Mutating a nanobody against a pyridoxamine 5'-phosphate oxidase family protein

The target is a pyridoxamine 5'-phosphate oxidase family protein from Chloroflexota, possibly a single domain of it.

Target sequence: MKQITRNIDLNAARDLLERVPRACIAFAHDDEPWAQPVALVWHDNRYRVGIPQTADLQPDSGQEVVLLVDEGIYFFDLRAIYIRGHVQPTEAPTNVPSGYTWFELLPLKTVAWDYGTLREVNDER

Starting nanobody, numbered sequentially along the chain: EVQLVESGGGLVQTGDSLRLSCAASGSTVDFYMQAWFRQAPGKQRELVARVFRDGSTEYADFAKVRFTISRDTAKQTVYLQMSSLRPEDTAVYYCAVFYGTFGYWGQGTQVTVSS

Backbone model:
């Protein structure tokens, strides 16, 4: 929620990139938005995204996508990291399962939110 | 693919100590987290202890005083030193490692503590 202005330091949301509670990408296809659950391996500040080979669609090389990594059960307890960037094909990371097509995400913009912090401020009616 | 081999379980008496070992075979993957879980008969699997990439550790309340997690990153081996064992510590102990979206689990090693 960009309007809530509870952006936090990326280091404070770093655990989301390491634990990957859930991850998806969004990209355009035929002028329509598409979303796909994905695997993520974030290591050495590289974002490698694994798209199941059984997925209906793959992004094109060079395509702009959004990667969202998030957790939470209730709206006020959500934490998320949003990464907009371009993808390019890459080799699979070491020791991952087969069945994925791998892309590296080259980030253009990264934003992190913690909606629990917004609730604690209490001035944002 | 990562394979985990646990060892060190067995039958011991109340008050004894045991050291569990978990060796990861395969390439030199830098895991985000390595952990021990346990599952007693009829209960859900529960975290015992975990160690993160930066070396920081976390323990379940029942383990904070009596158990110590440690690792040898060069050997990709994690240890659980258990002291002052009690019958309620009887469980199958599982090693787990986590790497991004992916988690890998061992087959478990039985620890049985008799009175």

All structures and binding outcomes here came from computed predictions of the interface, and none was measured.

The first mutant, Y104H in the nanobody's CDR3, was predicted to destabilize the complex. The tyrosine had hydrogen bonded to the backbone of target N95, in a loop. Histidine can also form hydrogen bonds, but it is shorter and may not have reached. The mutant could not be docked reliably, so the starting design was kept.

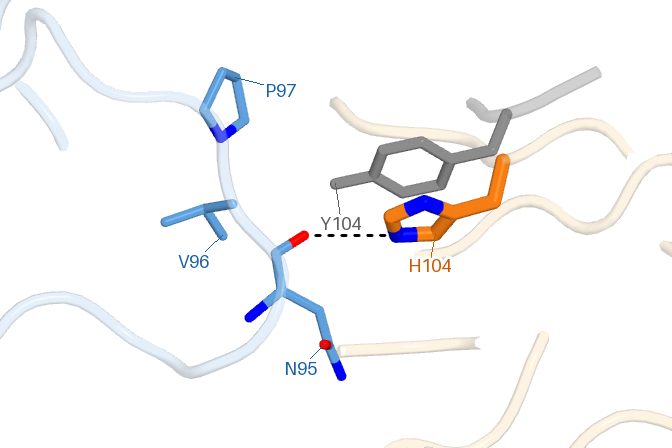
Y104H near target N95, V96 and P97, with the old side chain in gray, the new one in orange and target residues in blue. These views use one predicted model apiece and draw its polar contacts as dashes; the discussion ignores those that don't recur across predictions.

Combining S27F and Y32E in CDR1 with G100R in CDR3 sent computed binding down sharply. S27 had only grazed target N95, Y32 had rested against target E18 and R19, and G100 had lain close to target E18, R19, V20, L40 and V41. Glutamate near E18 could have been repelled, and arginine could have crowded the glycine's site, but there was no dependable structure to check either idea.

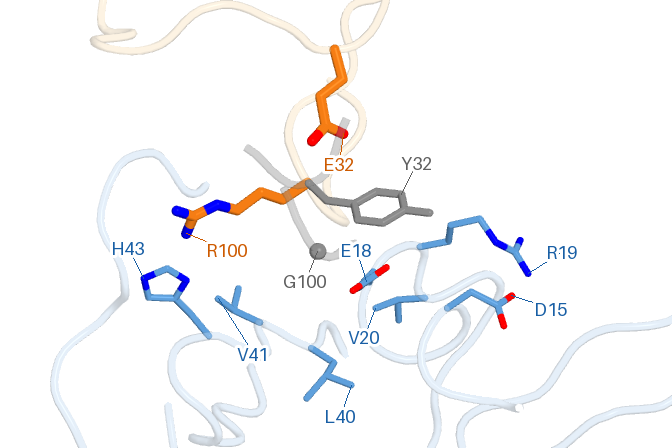
G100R and Y32E near target E18, R19, V20 and L40.

With Y99F, G100V and F102A, all in CDR3, the predicted effect was strongly negative. Y99 had packed against target V41, while F102 had sat in a largely hydrophobic patch made of the target's A39, V41, V96, P97, Y100 and W102. Alanine would leave most of that patch uncovered, and valine would add a branched side chain where glycine had none. The binding mode became uncertain, and the blame could not be divided among the mutations.

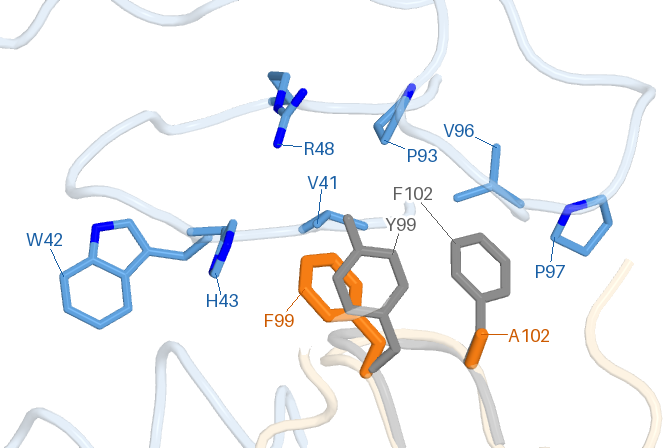
Y99F and F102A laid onto the earlier design's pose, near target V41, P93, V96 and P97.

G100F on its own greatly decreased predicted affinity. The glycine's contacts with the target's E18 to V20 loop and its L40 and V41 strand had been faint, yet putting a ring there left no credible docked structure. I took this to mean that the backbone ran too close to the target to admit a large side chain.

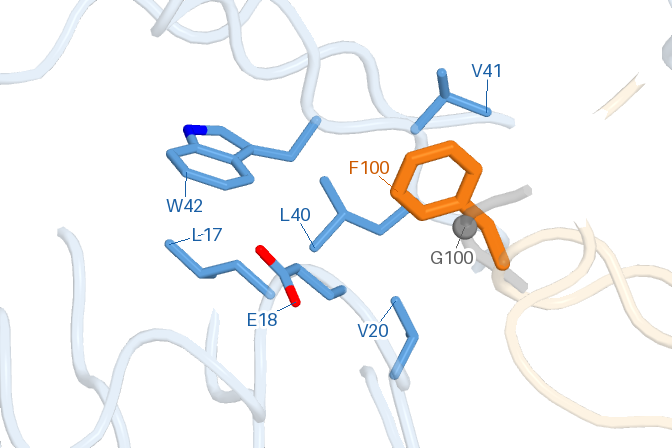
G100F near target L17, E18, V20, L40 and V41.

The single mutation G100R was also predicted to destabilize the complex severely, and again no placement could be trusted. Arginine is flexible and might have paired with target E18, but it fared like phenylalanine, which suggested a problem of space or backbone shape. This mutation alone was enough to produce a large loss like that of the earlier triple mutant containing it.

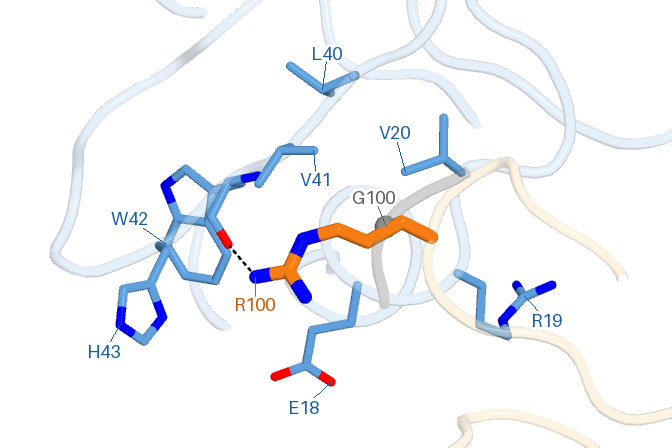
G100R near target E18, R19, V20, L40 and V41.

Computed binding fell a long way for V29Y in CDR1 together with Y99W and G100F. V29 had made no lasting contact with the target, and tryptophan enlarged the ring that had leaned on target V41. With no reliable structure, and with G100F already damaging alone, little could be learned about the other mutations.

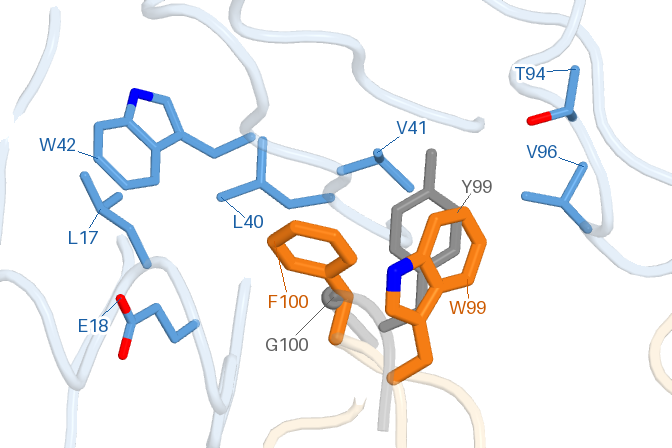
G100F and Y99W near target E18, L40, V41 and V96.

R53G in CDR2, made with Y99F and G100F, had a large negative predicted effect. It removed the arginine that had formed a salt bridge with target E18, while Y99F removed just a hydroxyl from the ring on target V41. The docking was again unresolved, and G100F could have accounted for that. The starting sequence remained the best design so far.

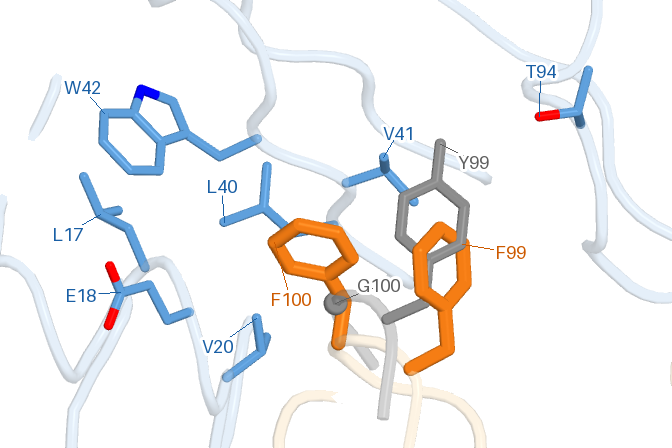
G100F and Y99F near target E18, V20, L40 and V41.

F31E in CDR1 was predicted to stabilize the complex. The phenylalanine had had no consistent partner on the target, and the glutamate only brushed target H43. The larger changes were in CDR2, where R50 now packed against target D15, and R53 packed against target E18 and hydrogen bonded to the backbone of target W42. Replacing an unused hydrophobic ring with a polar group may have let the loops settle differently, so the benefit looked mostly indirect. This became the best design so far and the base for the next mutants.

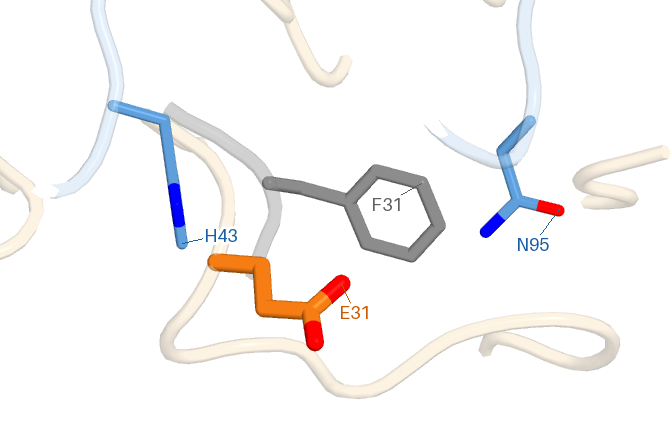
F31E near target H43 and N95.

Predicted affinity decreased with F98G in CDR3. The ring had packed against target R19, and glycine offered nothing in its place. Nanobody F52 and R50 made contact with R19 instead, which put like charges together, and R50 lost its salt bridge to target D15 while F52 left target R14. An aromatic face suits the flat, positively charged end of arginine, and it may also have kept R50 and R19 apart.

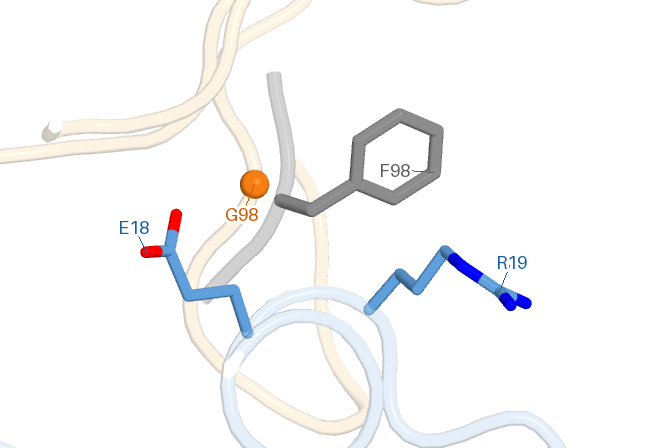
F98G near target E18 and R19.

R53S left computed binding essentially unchanged. The arginine's salt bridge to target E18 and its contacts with target W42 disappeared, but serine hydrogen bonded to target R14 and E18, and the backbone hydrogen bond to E18 survived. Nearby, nanobody D54 gained contact with R14 as F52 and S56 lost theirs. One polar network seemed to have been traded for another of similar worth, and the mutation was not kept at this stage.

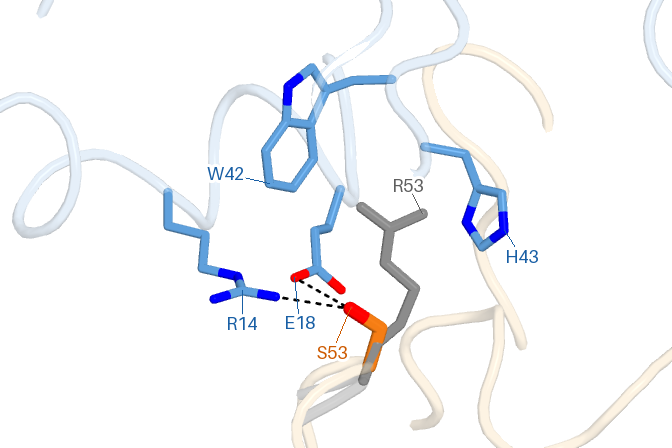
R53S near target R14, E18, W42 and H43.

The predicted effect of G26E in CDR1, S56G in CDR2 and F102Y in CDR3 was negative. Position 26 stayed at the fringe of target N95, and glycine at 56 gave up the serine's hydrogen bond to target R14. Tyrosine at 102 kept most of the hydrophobic patch but no longer packed against the target's Y100, perhaps because its hydroxyl fitted poorly. Nanobody E31 gained a hydrogen bond to target H43, while R50 came close to the like-charged target R79. No one mutation could be singled out.

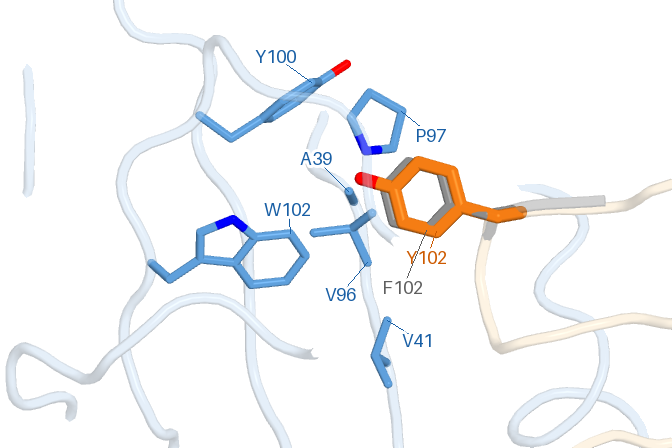
F102Y near target A39, V41, V96, P97, Y100 and W102.

Predicted affinity held about level with G26D. Like the glycine, the aspartate made only glancing contact with target N95. This edge position appeared to tolerate a charge without gaining from it, so the F31E mutant stayed the best design so far.

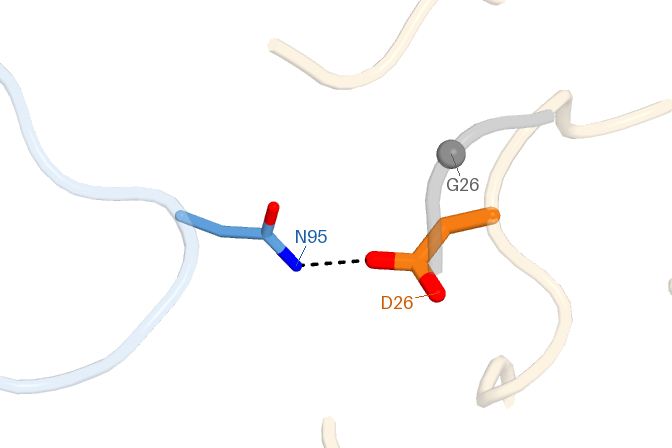
G26D near target N95.

Computed binding went up when R53S, F98W and Y99F were made together. S53 again hydrogen bonded to target R14 and E18. W98 kept the packing on target R19 with a broader ring, and F99 lay against target N95, whereas the tyrosine had contacted target V41, H43, P93 and V96. In CDR1, E31 gained a hydrogen bond to target H43, and Y32 packed against the same histidine. Since R53S had been neutral alone, the CDR3 mutations probably contributed, but neither was tested separately. All three were carried forward with F31E as the best design so far.

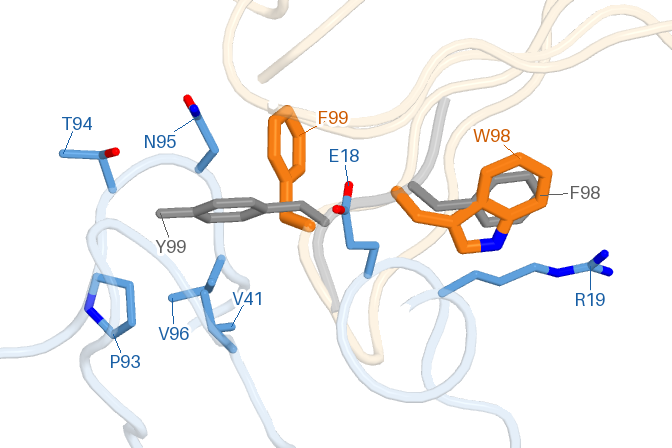
Y99F and F98W near target R19, V41 and N95.

F52Y in CDR2 was predicted to destabilize the complex. Both rings packed against target D15 and E18, and the contact that went missing was a distant hydrogen bond from nanobody S27 to target N95. The added hydroxyl may have nudged the whole nanobody, but the local contacts did not explain the loss.

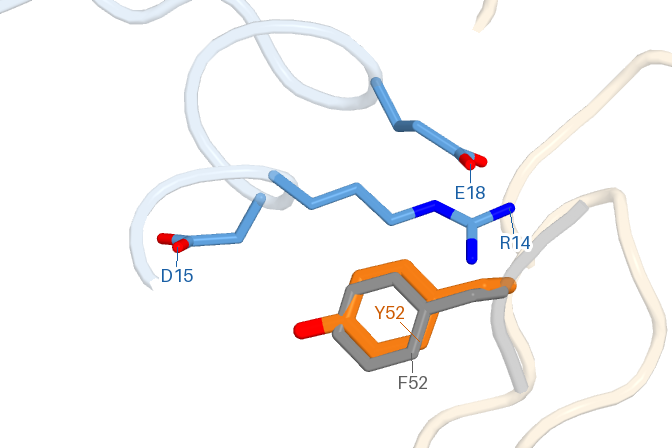
F52Y near target R14, D15 and E18.

With Y104R, predicted affinity decreased. The tyrosine's hydrogen bond to the backbone of target N95 was lost, and arginine found no stable partner. Nanobody F99 picked up target V41, H43 and V96, but CDR1 lost the S27 bond to N95 and the E31 and Y32 contacts with H43. Along with the histidine result, this suggested that tyrosine's rigid reach helped hold this side of the interface.

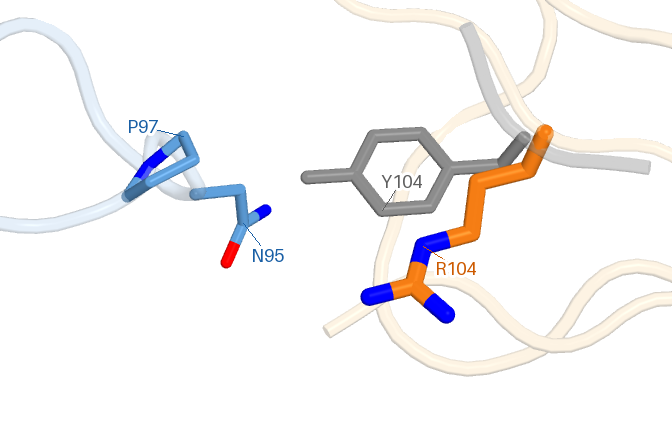
Y104R near target N95 and P97.

Y32N, W98L and G100L together drove computed binding far down, leaving no convincing bound structure. They removed the rings that had packed on target H43 and R19, and replaced a glycine whose backbone by now hydrogen bonded to the backbones of target E18 and V20. Such close pairing fitted the idea that position 100 had no room for a side chain, although any of the mutations could have contributed.

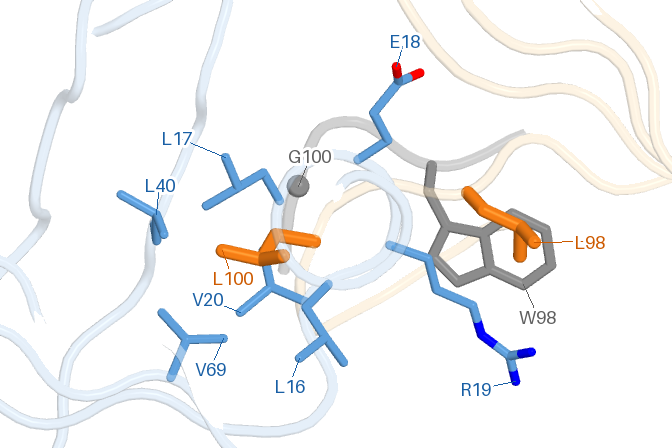
G100L and W98L laid onto the earlier design's pose, near target E18, R19, V20 and L40.

The predicted effect of S27Y was neutral. The serine's hydrogen bond to target N95 gave way to a light touch from the tyrosine, while the backbone of nanobody G26 took up a hydrogen bond to N95. That exchange may have cancelled the loss, and the serine was retained.

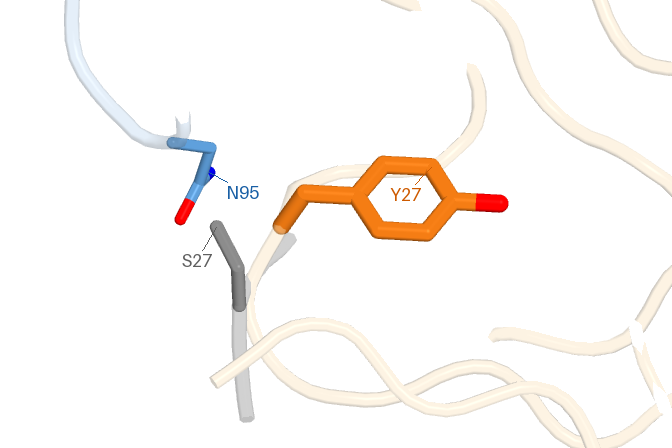
S27Y near target N95.

W98R greatly decreased predicted affinity. Where tryptophan had covered target R19, the new arginine packed against target E18. Nanobody R50 came up against R19, as it had with F98G, and E18 lost both its packing with M33 and its backbone hydrogen bond with G100. Swapping the ring for a positive charge beside R19 probably added repulsion and disturbed the backbone pairing.

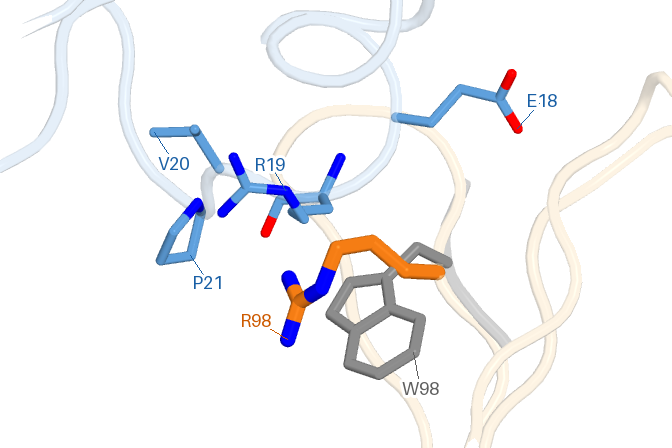
W98R near target E18, R19, V20 and P21.

S27D, Y32L and W98Y in combination were predicted to destabilize the complex markedly. D27 still hydrogen bonded to target N95 and Y98 still packed on target R19, but L32 hardly reached target H43. The hydrogen bonds from nanobody E31 to H43 and from G100 to target V20 were lost, and R50 again approached R19. New packing by M33 on target D15 and F99 on target V41 did not compensate. The cause could not be isolated, but an aromatic ring at 98 was evidently no guarantee by itself.

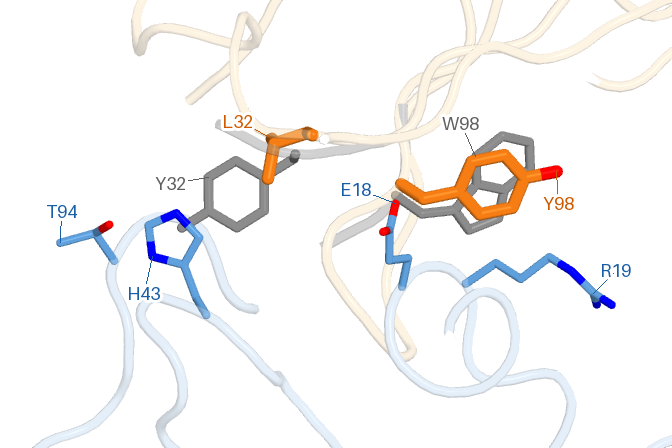
W98Y and Y32L near target E18, R19 and H43.

The best design overall carried F31E, R53S, F98W and Y99F. Its interface was modelled with confidence, and its predicted affinity was far higher than that of the starting nanobody.

Final sequence: EVQLVESGGGLVQTGDSLRLSCAASGSTVDEYMQAWFRQAPGKQRELVARVFSDGSTEYADFAKVRFTISRDTAKQTVYLQMSSLRPEDTAVYYCAVWFGTFGYWGQGTQVTVSS

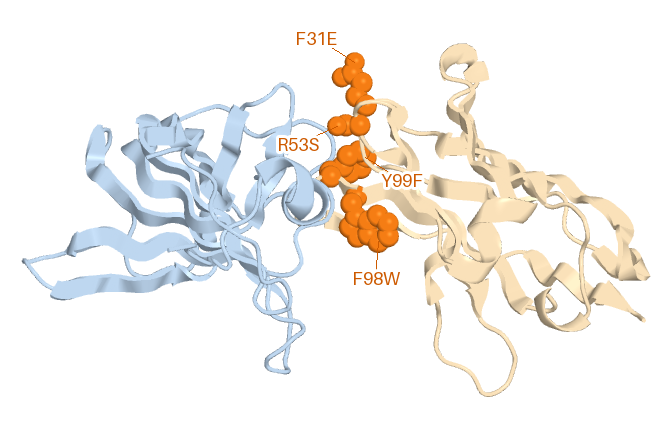
The whole final complex, with the target in pale blue, the nanobody in pale orange and the side chains that differ from the start as orange spheres.

For this target, the predictions favored a CDR3 that lay backbone to backbone with the protein, with nanobody G100 bonded to target E18 and V20, and T101 to target L40. Around that core they favored tryptophan or phenylalanine at 98 over target R19, and tyrosine at 104 reaching the backbone of target N95. The best design also kept F102 in the hydrophobic patch around target V41 and W102, and had F99 against target N95, though neither position was varied alone.

Outside CDR3, the predictions favored glutamate over phenylalanine at 31, with Y32 beside it on target H43, and phenylalanine over tyrosine at 52. Charge pairing ran from nanobody R50 to target D15 and from D54 to target R14, while either serine or arginine served at 53, and positions 26 and 27 tolerated the single mutations tried. The things to avoid, by these predictions, were replacing G100, removing the ring at 98 or putting a positive charge there, losing Y104, and mutations that let R50 drift toward target R19.